Designing a nanobody against large ribosomal subunit protein uL23

The target is uL23 from Lacticaseibacillus casei: MEARDIILRPIVTEQSMAEMDNRKYTFEVALHATKPQVRKAVEEIFGVKVVNVNIANVRGKKKRQGRYEGMTRRRRKALIALSADSKEIKIFADEDNDKK

The starting nanobody, numbered sequentially rather than by an antibody scheme: QLQLVESGGGLVQAGGSLRLSCTASGSLLSMGWFRQGPGKEREFVAVIYIDYGYTYYVDSVKGRFTISRDNAKNTLYLQMNSLKSEDTAVYYCAAQRLGDASVIYWGKGTRVTVSS

Here is the predicted structure of the unmutated complex.
């Protein structure tokens, strides 16, 4: 399974951006991705050294819009902590000013 | 070693549209646009992650700007619609290489002026 099949996208929220100051990064990952797969993929794609991976599963939610109803899709998130001697990951984001 | 060449800037009336282009080659992780208005800090506008197709925009341009990439031409685009005077800035193309997300490469910039 190739790295691009494991790491789907970065998750950019106020919370995830605040954690970047602590060398922690959040990504949406494949629903069946394991911690070792996520570690390897992040290291290959971003050129960094990962010390920890925490996985969270986000359940689908029922959603209604007028006469239509459906489910938001399931998501799997990974919180990645980088080792102290790793290069950082620079995420293109607006909210990296001094208030964070 | 990574060169970014922007084009497409110019003078446009408020409410108008403009499309910026940026060429870059190599194995890229992401490309994006930043802008710097008069007397302001450079600010993020939009990013696209090349292999994933994921896009993200600053709130002030959502619904008006569209970032895209033509991989066959190694060209990044920013379609800017419903332009406002606040969008006046020098627009910079930016990129990150696959396997080294700690470095951002910058273009020279292209000026966009939105008049009333």
């Amino acid at each position: 399974m190739e790295a691009r099949d494991i790491i789907l996208r970065p998750i950019v929220t106020e919370q995830s951006m605040a954690e970047m100051d602590n060398r922690k990064y959040t990504f949406e990952v494949a629903l069946h991705a394991t911690k070792p797969q996520v570690r390897k993929a992040v290291e290959e794609i971003f050129g960094v050294k990962v010390v920890n991976v925490n996985i969270a599963n986000v359940r689908g939610k029922k959603k209604r819009q007028g006469r239509y109803e459906g489910m938001t899709r399931r998501r799997r998130k990974a919180l990645i902590a980088l080792s102290a001697d790793s290069k950082e990951i620079k995420i293109f984001a607006d909210e990296d000013n001094d208030k964070k | 070693q990574l060169q970014l060449v922007e084009s497409g800037g110019g003078l446009v009336q408020a409410g108008g549209s403009l499309r910026l282009s940026c060429t870059a080659s190599g194995s890229l992780l992401s490309m994006g646009w930043f802008r710097q208005g008069p007397g302001k800090e450079r600010e993020f506008v939009a990013v696209i992650y090349i292999d994933y197709g994921y896009t993200y925009y600053v709130d002030s341009v959502k619904g008006r700007f569209t970032i895209s990439r033509d991989n066959a031409k190694n060209t990044l685009y920013l379609q800017m619609n419903s332009l406002k005077s606040e969008d006046t800035a020098v627009y910079y193309c930016a990129a990150q290489r696959l396997g080294d997300a700690s470095v951002i490469y910058w273009g020279k910039g292209t000026r966009v002026t939105v008049s009333s």

Every structure and binding outcome here is a computed prediction, and nothing has been measured.

1. Problem: The starting design is the first reference. In its CDR3 loop, A101 forms backbone hydrogen bonds with target F46 and K90 and rests against target F46 and I89. Is the A101P variant predicted to retain less affinity than the reference? Solution: Yes, far less, and no reliable bound arrangement emerges. Proline lacks an amide hydrogen and constrains the chain, so it probably disrupts the backbone pairing. A101 stays.

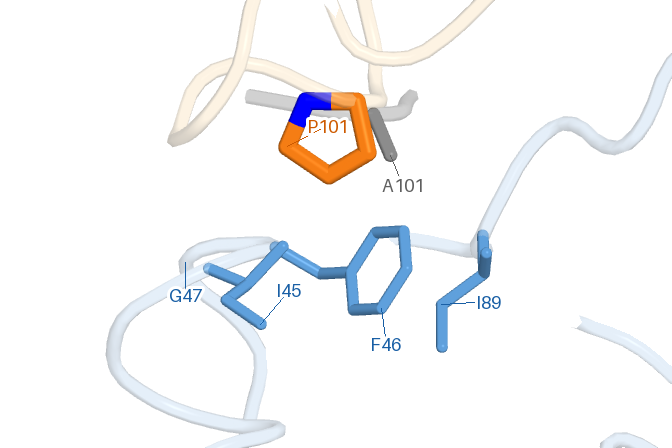
A101P is shown with the old side chain in gray, the new one in orange, and target I45, F46, G47 and I89 in blue. Dashes in these pictures mark polar contacts in a single prediction; the text counts only contacts that most of the models share.

2. Problem: Binder I104, near the end of CDR3, lies against target K90 and F92. How is predicted binding affected by I104F? Solution: Negatively, so I104 stays. The variant cannot be placed on the target with confidence. A rigid ring may fit poorly in the space that isoleucine fills.

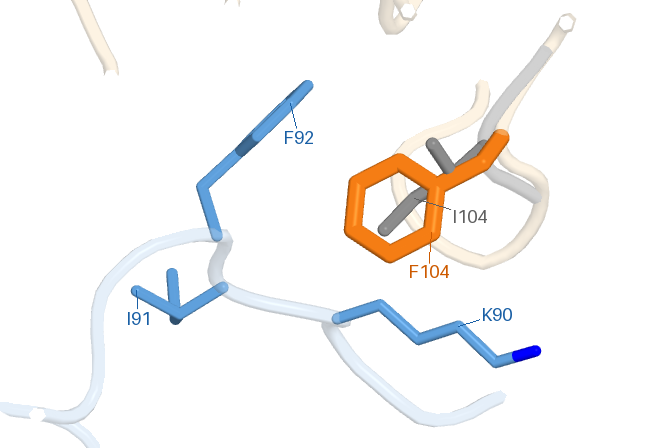
I104F is shown beside target K90, I91 and F92.

3. Problem: Binder D51, in CDR2, touches R4 in a target helix. Is the D51Y variant predicted to strengthen or weaken binding? Solution: It is predicted to strengthen it, and becomes the reference. Tyrosine keeps the contact with target R4 and also reaches target I45, so the gain plausibly comes from covering more nonpolar surface.

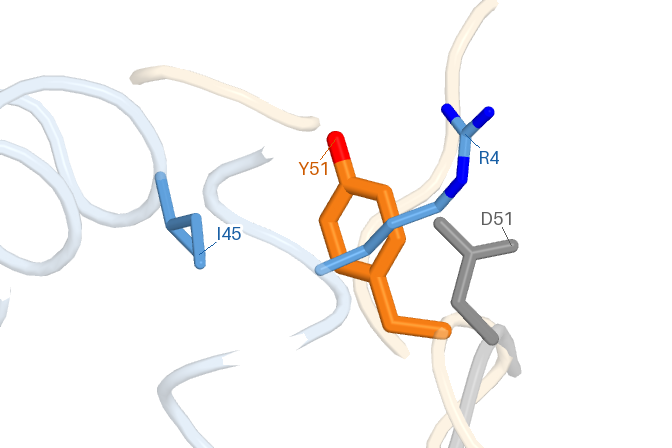
D51Y is shown with target R4 and I45.

4. Problem: Binder G53, also in CDR2, has no lasting contact with the target. Is the G53R variant expected to retain less affinity than the reference? Solution: No, it is expected to retain about the same, and G53 stays. Arginine finds no steady partner either, which may explain the indifference. Elsewhere, target F92 gains contact with binder S30 and loses it with binder F34 and F44.

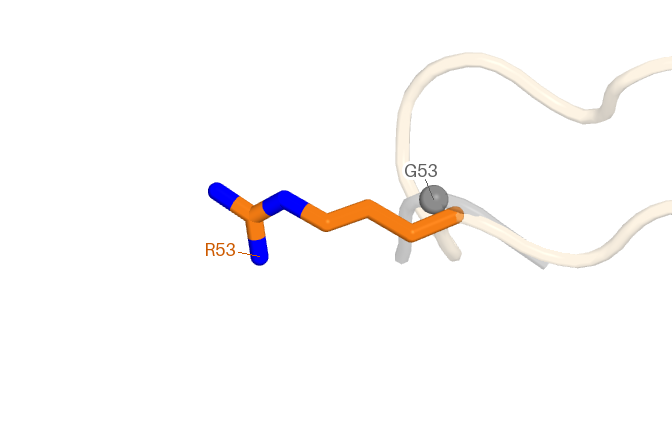
G53R is shown with no target residue near enough to draw.

5. Problem: Binder Q96, in CDR3, hydrogen-bonds to the backbone of target K90 and leans on target F92. How is modelled binding affected by Q96W? Solution: Very negatively, so Q96 stays. No convincing complex is predicted. Tryptophan probably cannot reproduce glutamine's hydrogen bond, and its bulk may crowd the target loop.

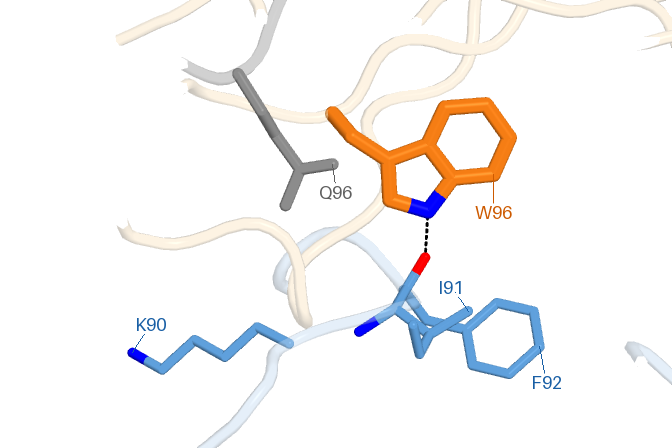
Q96W is shown next to target K90, I91 and F92.

6. Problem: Binder A101 still pairs with the backbone of target F46 and K90, tucked against target F46 and I89. Is the A101Q variant predicted to strengthen or weaken binding? Solution: It is predicted to weaken it greatly, and is dropped. Its position on the target is uncertain. Glutamine keeps the amide hydrogen that proline lacks, so the two results together suggest that this site also needs a small side chain.

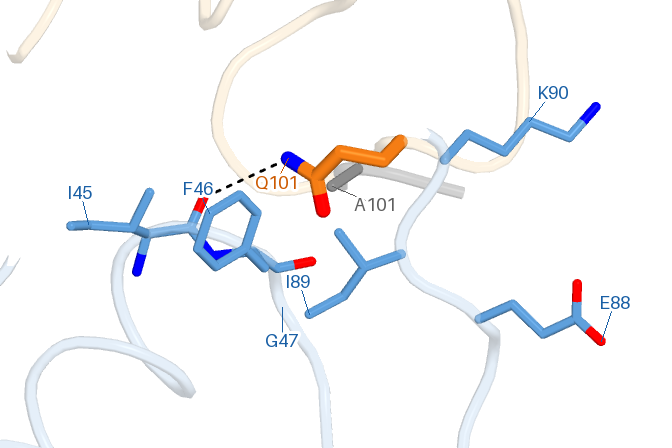
A101Q is shown among target residues including F46, I89 and K90.

7. Problem: Binder Q96 contacts target F92 and hydrogen-bonds to the target K90 backbone. Is the Q96E variant predicted to retain less affinity than the reference? Solution: Yes, much less, and Q96 again stays. The variant yields no dependable complex. Glutamate has nearly glutamine's shape but is charged and cannot donate a hydrogen bond. Taken with Q96W, this points to a need for a neutral, precisely placed donor.

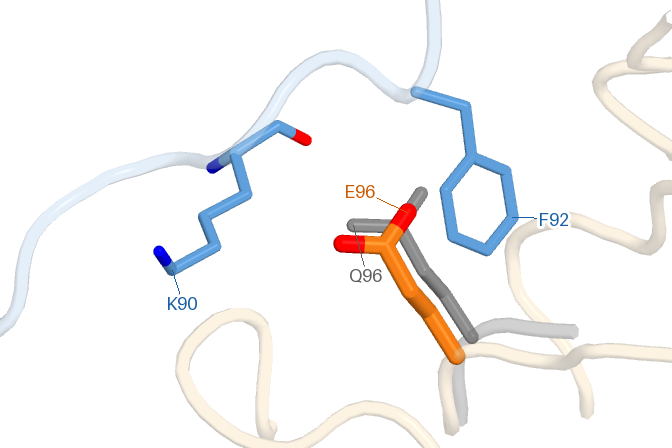
Q96E is shown with target K90 and F92.

8. Problem: Binder I104 sits against target K90 and F92. How is computed binding affected by I104K? Solution: Negatively, so the reference stands. Lysine keeps both contacts and adds hydrogen bonds to the backbone of target F92 and D94. Binder R42 gains a salt bridge to target D98, while binder Y56 loses target D96 and N97, and binder L29 loses target I45. The new bonds may not repay these losses and the cost of putting a charge on a nonpolar patch.

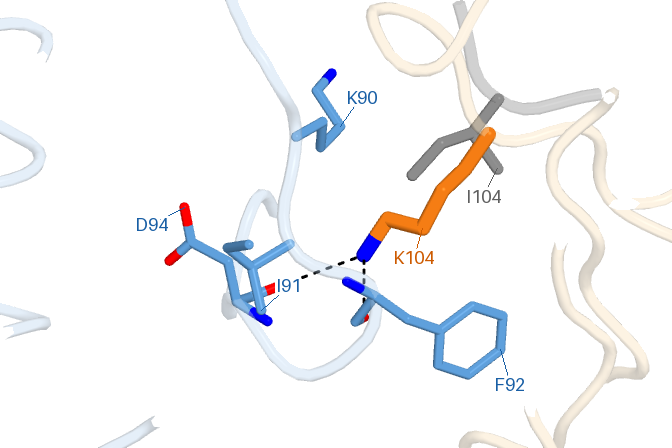
I104K is shown beside target K90, I91, F92 and D94.

9. Problem: Binder G99, in CDR3, forms a backbone-to-backbone hydrogen bond with target I45. Is the G99H variant predicted to strengthen or weaken binding? Solution: Neither; predicted binding stays about the same, and G99 is kept. Histidine preserves that bond, touches target E44 and hydrogen-bonds to its backbone. These additions may be offset by losses elsewhere, such as the contact of binder F44 with target F92.

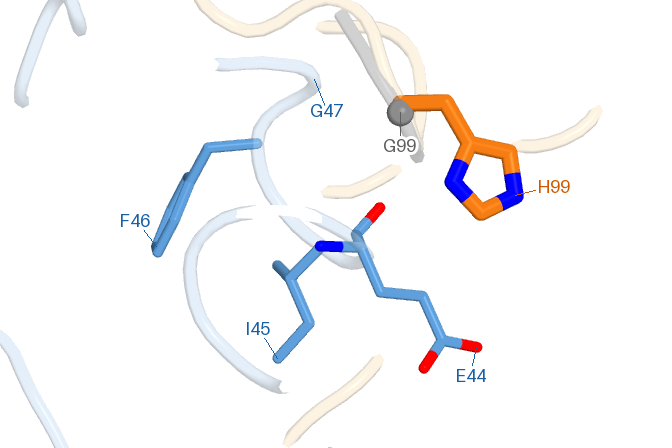
G99H is shown with target E44, I45, F46 and G47.

10. Problem: Binder Y54, in CDR2, rests on R9 in a target strand. Is the Y54W variant expected to retain less affinity than the reference? Solution: No, its predicted affinity is about the same, and Y54 stays. The larger ring touches both L8 and R9 of the target, but among other shifts binder Y49 loses target P10. The mutation seems to trade contacts without a net benefit.

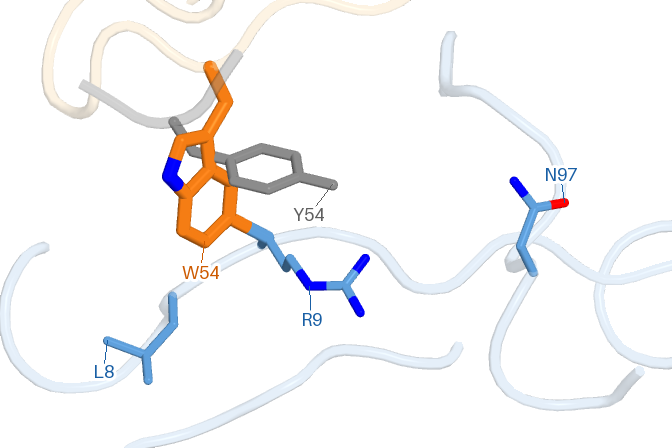
Y54W is shown near target L8, R9 and N97.

11. Problem: Binder M31, at the end of CDR1, only grazes target F92. How is predicted binding affected by M31L? Solution: Positively, and M31L joins D51Y in the reference. Leucine's own contact is just as marginal, so it does not explain the gain. Neighbouring binder S30 now meets target F92, which hints at an indirect effect on how the loop sits.

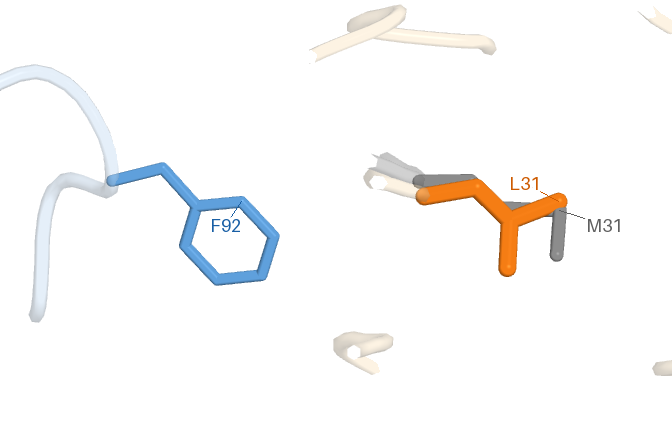
M31L is shown with target F92.

12. Problem: Binder Y52, in CDR2, lies along target I7, L8, R9 and P10. Is the Y52D variant predicted to strengthen or weaken binding? Solution: It is predicted to weaken it sharply, and is set aside. No trustworthy bound structure results. A short, charged side chain is probably costly to bury against this largely nonpolar stretch, even with target R9 nearby.

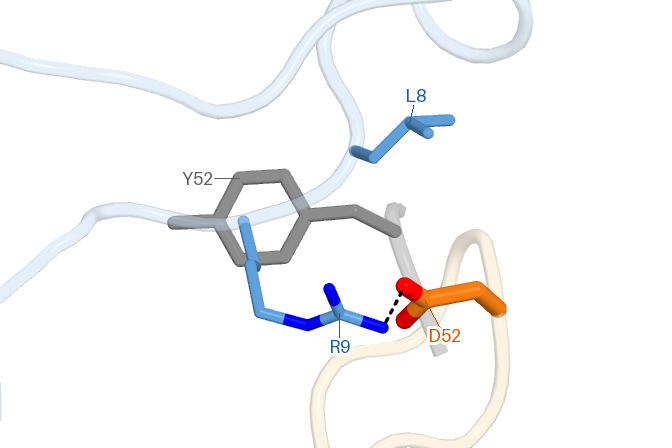
Y52D is shown near target L8 and R9, with the old binder laid onto the new pose.

13. Problem: Binder I104 still touches target K90 and F92. Is the I104E variant predicted to retain less affinity than the reference? Solution: Yes, it is predicted to retain less, so I104 stays. Glutamate keeps both contacts but forms no salt bridge with target K90, and among other shifts binder Y52 loses target P10. With phenylalanine and lysine also faring worse, the site appears to prefer a medium-sized aliphatic side chain.

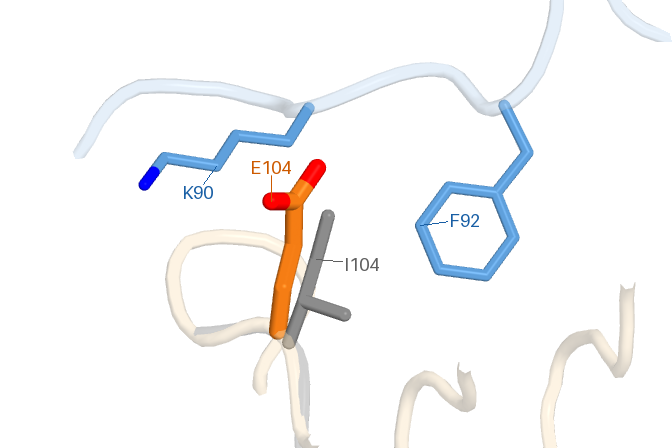
I104E is shown beside target K90 and F92.

14. Problem: Binder Y52 spans target I7 through P10. How is modelled binding affected by Y52L? Solution: Positively, and the variant becomes the reference. Leucine touches only target I7, but binder Y54 picks up target P10 and binder Y49 gains a hydrogen bond to the target F92 backbone. Leucine may let its neighbours settle closer while keeping the nonpolar character that aspartate lacks.

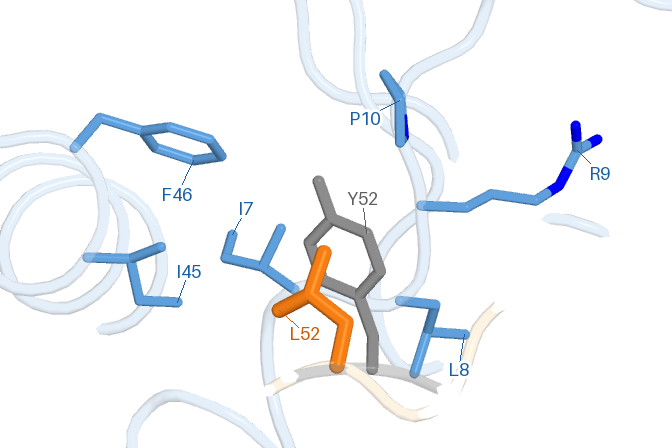
Y52L is shown with target I7, L8, R9, P10, I45 and F46.

The best design overall is M31L/D51Y/Y52L, which has a confidently modelled interface and is predicted to bind far better than the start: QLQLVESGGGLVQAGGSLRLSCTASGSLLSLGWFRQGPGKEREFVAVIYIYLGYTYYVDSVKGRFTISRDNAKNTLYLQMNSLKSEDTAVYYCAAQRLGDASVIYWGKGTRVTVSS

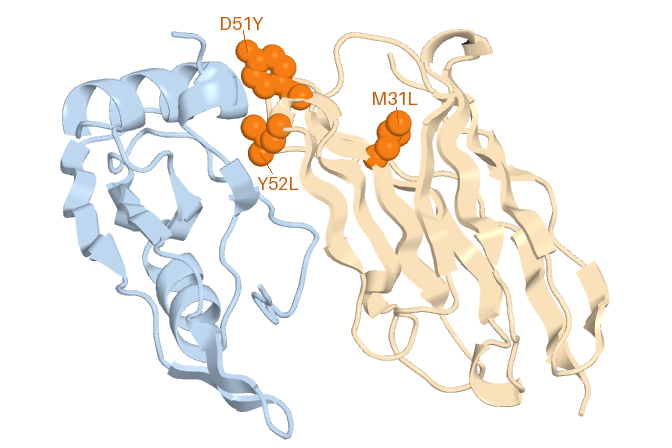
The final complex is shown with the target in pale blue, the binder in pale orange and the M31L/D51Y/Y52L side chains as orange spheres.

The predictions favor a binder whose CDR3 hydrogen-bonds to the target backbone at I45, F46 and K90. On the binder, that means a small alanine at 101, a neutral glutamine at 96 and an aliphatic isoleucine alongside them at 104. Target F92 is a hub, surrounded by binder S30, F34, F44, V47, A94, Q96 and I104, and binder D100 forms a salt bridge with target K87, although most of these positions are untested.

Around that core, the predictions favor a binder tyrosine at 51 to span target R4 and I45, a leucine at 52 against target I7, and a leucine at 31 that seems to help indirectly. The larger side chains tried at binder 53, 54 and 99 bring no clear benefit. The changes to avoid are proline or extra bulk at 101, a large ring or a negative charge at 96, a ring or either charge at 104, and aspartate at 52.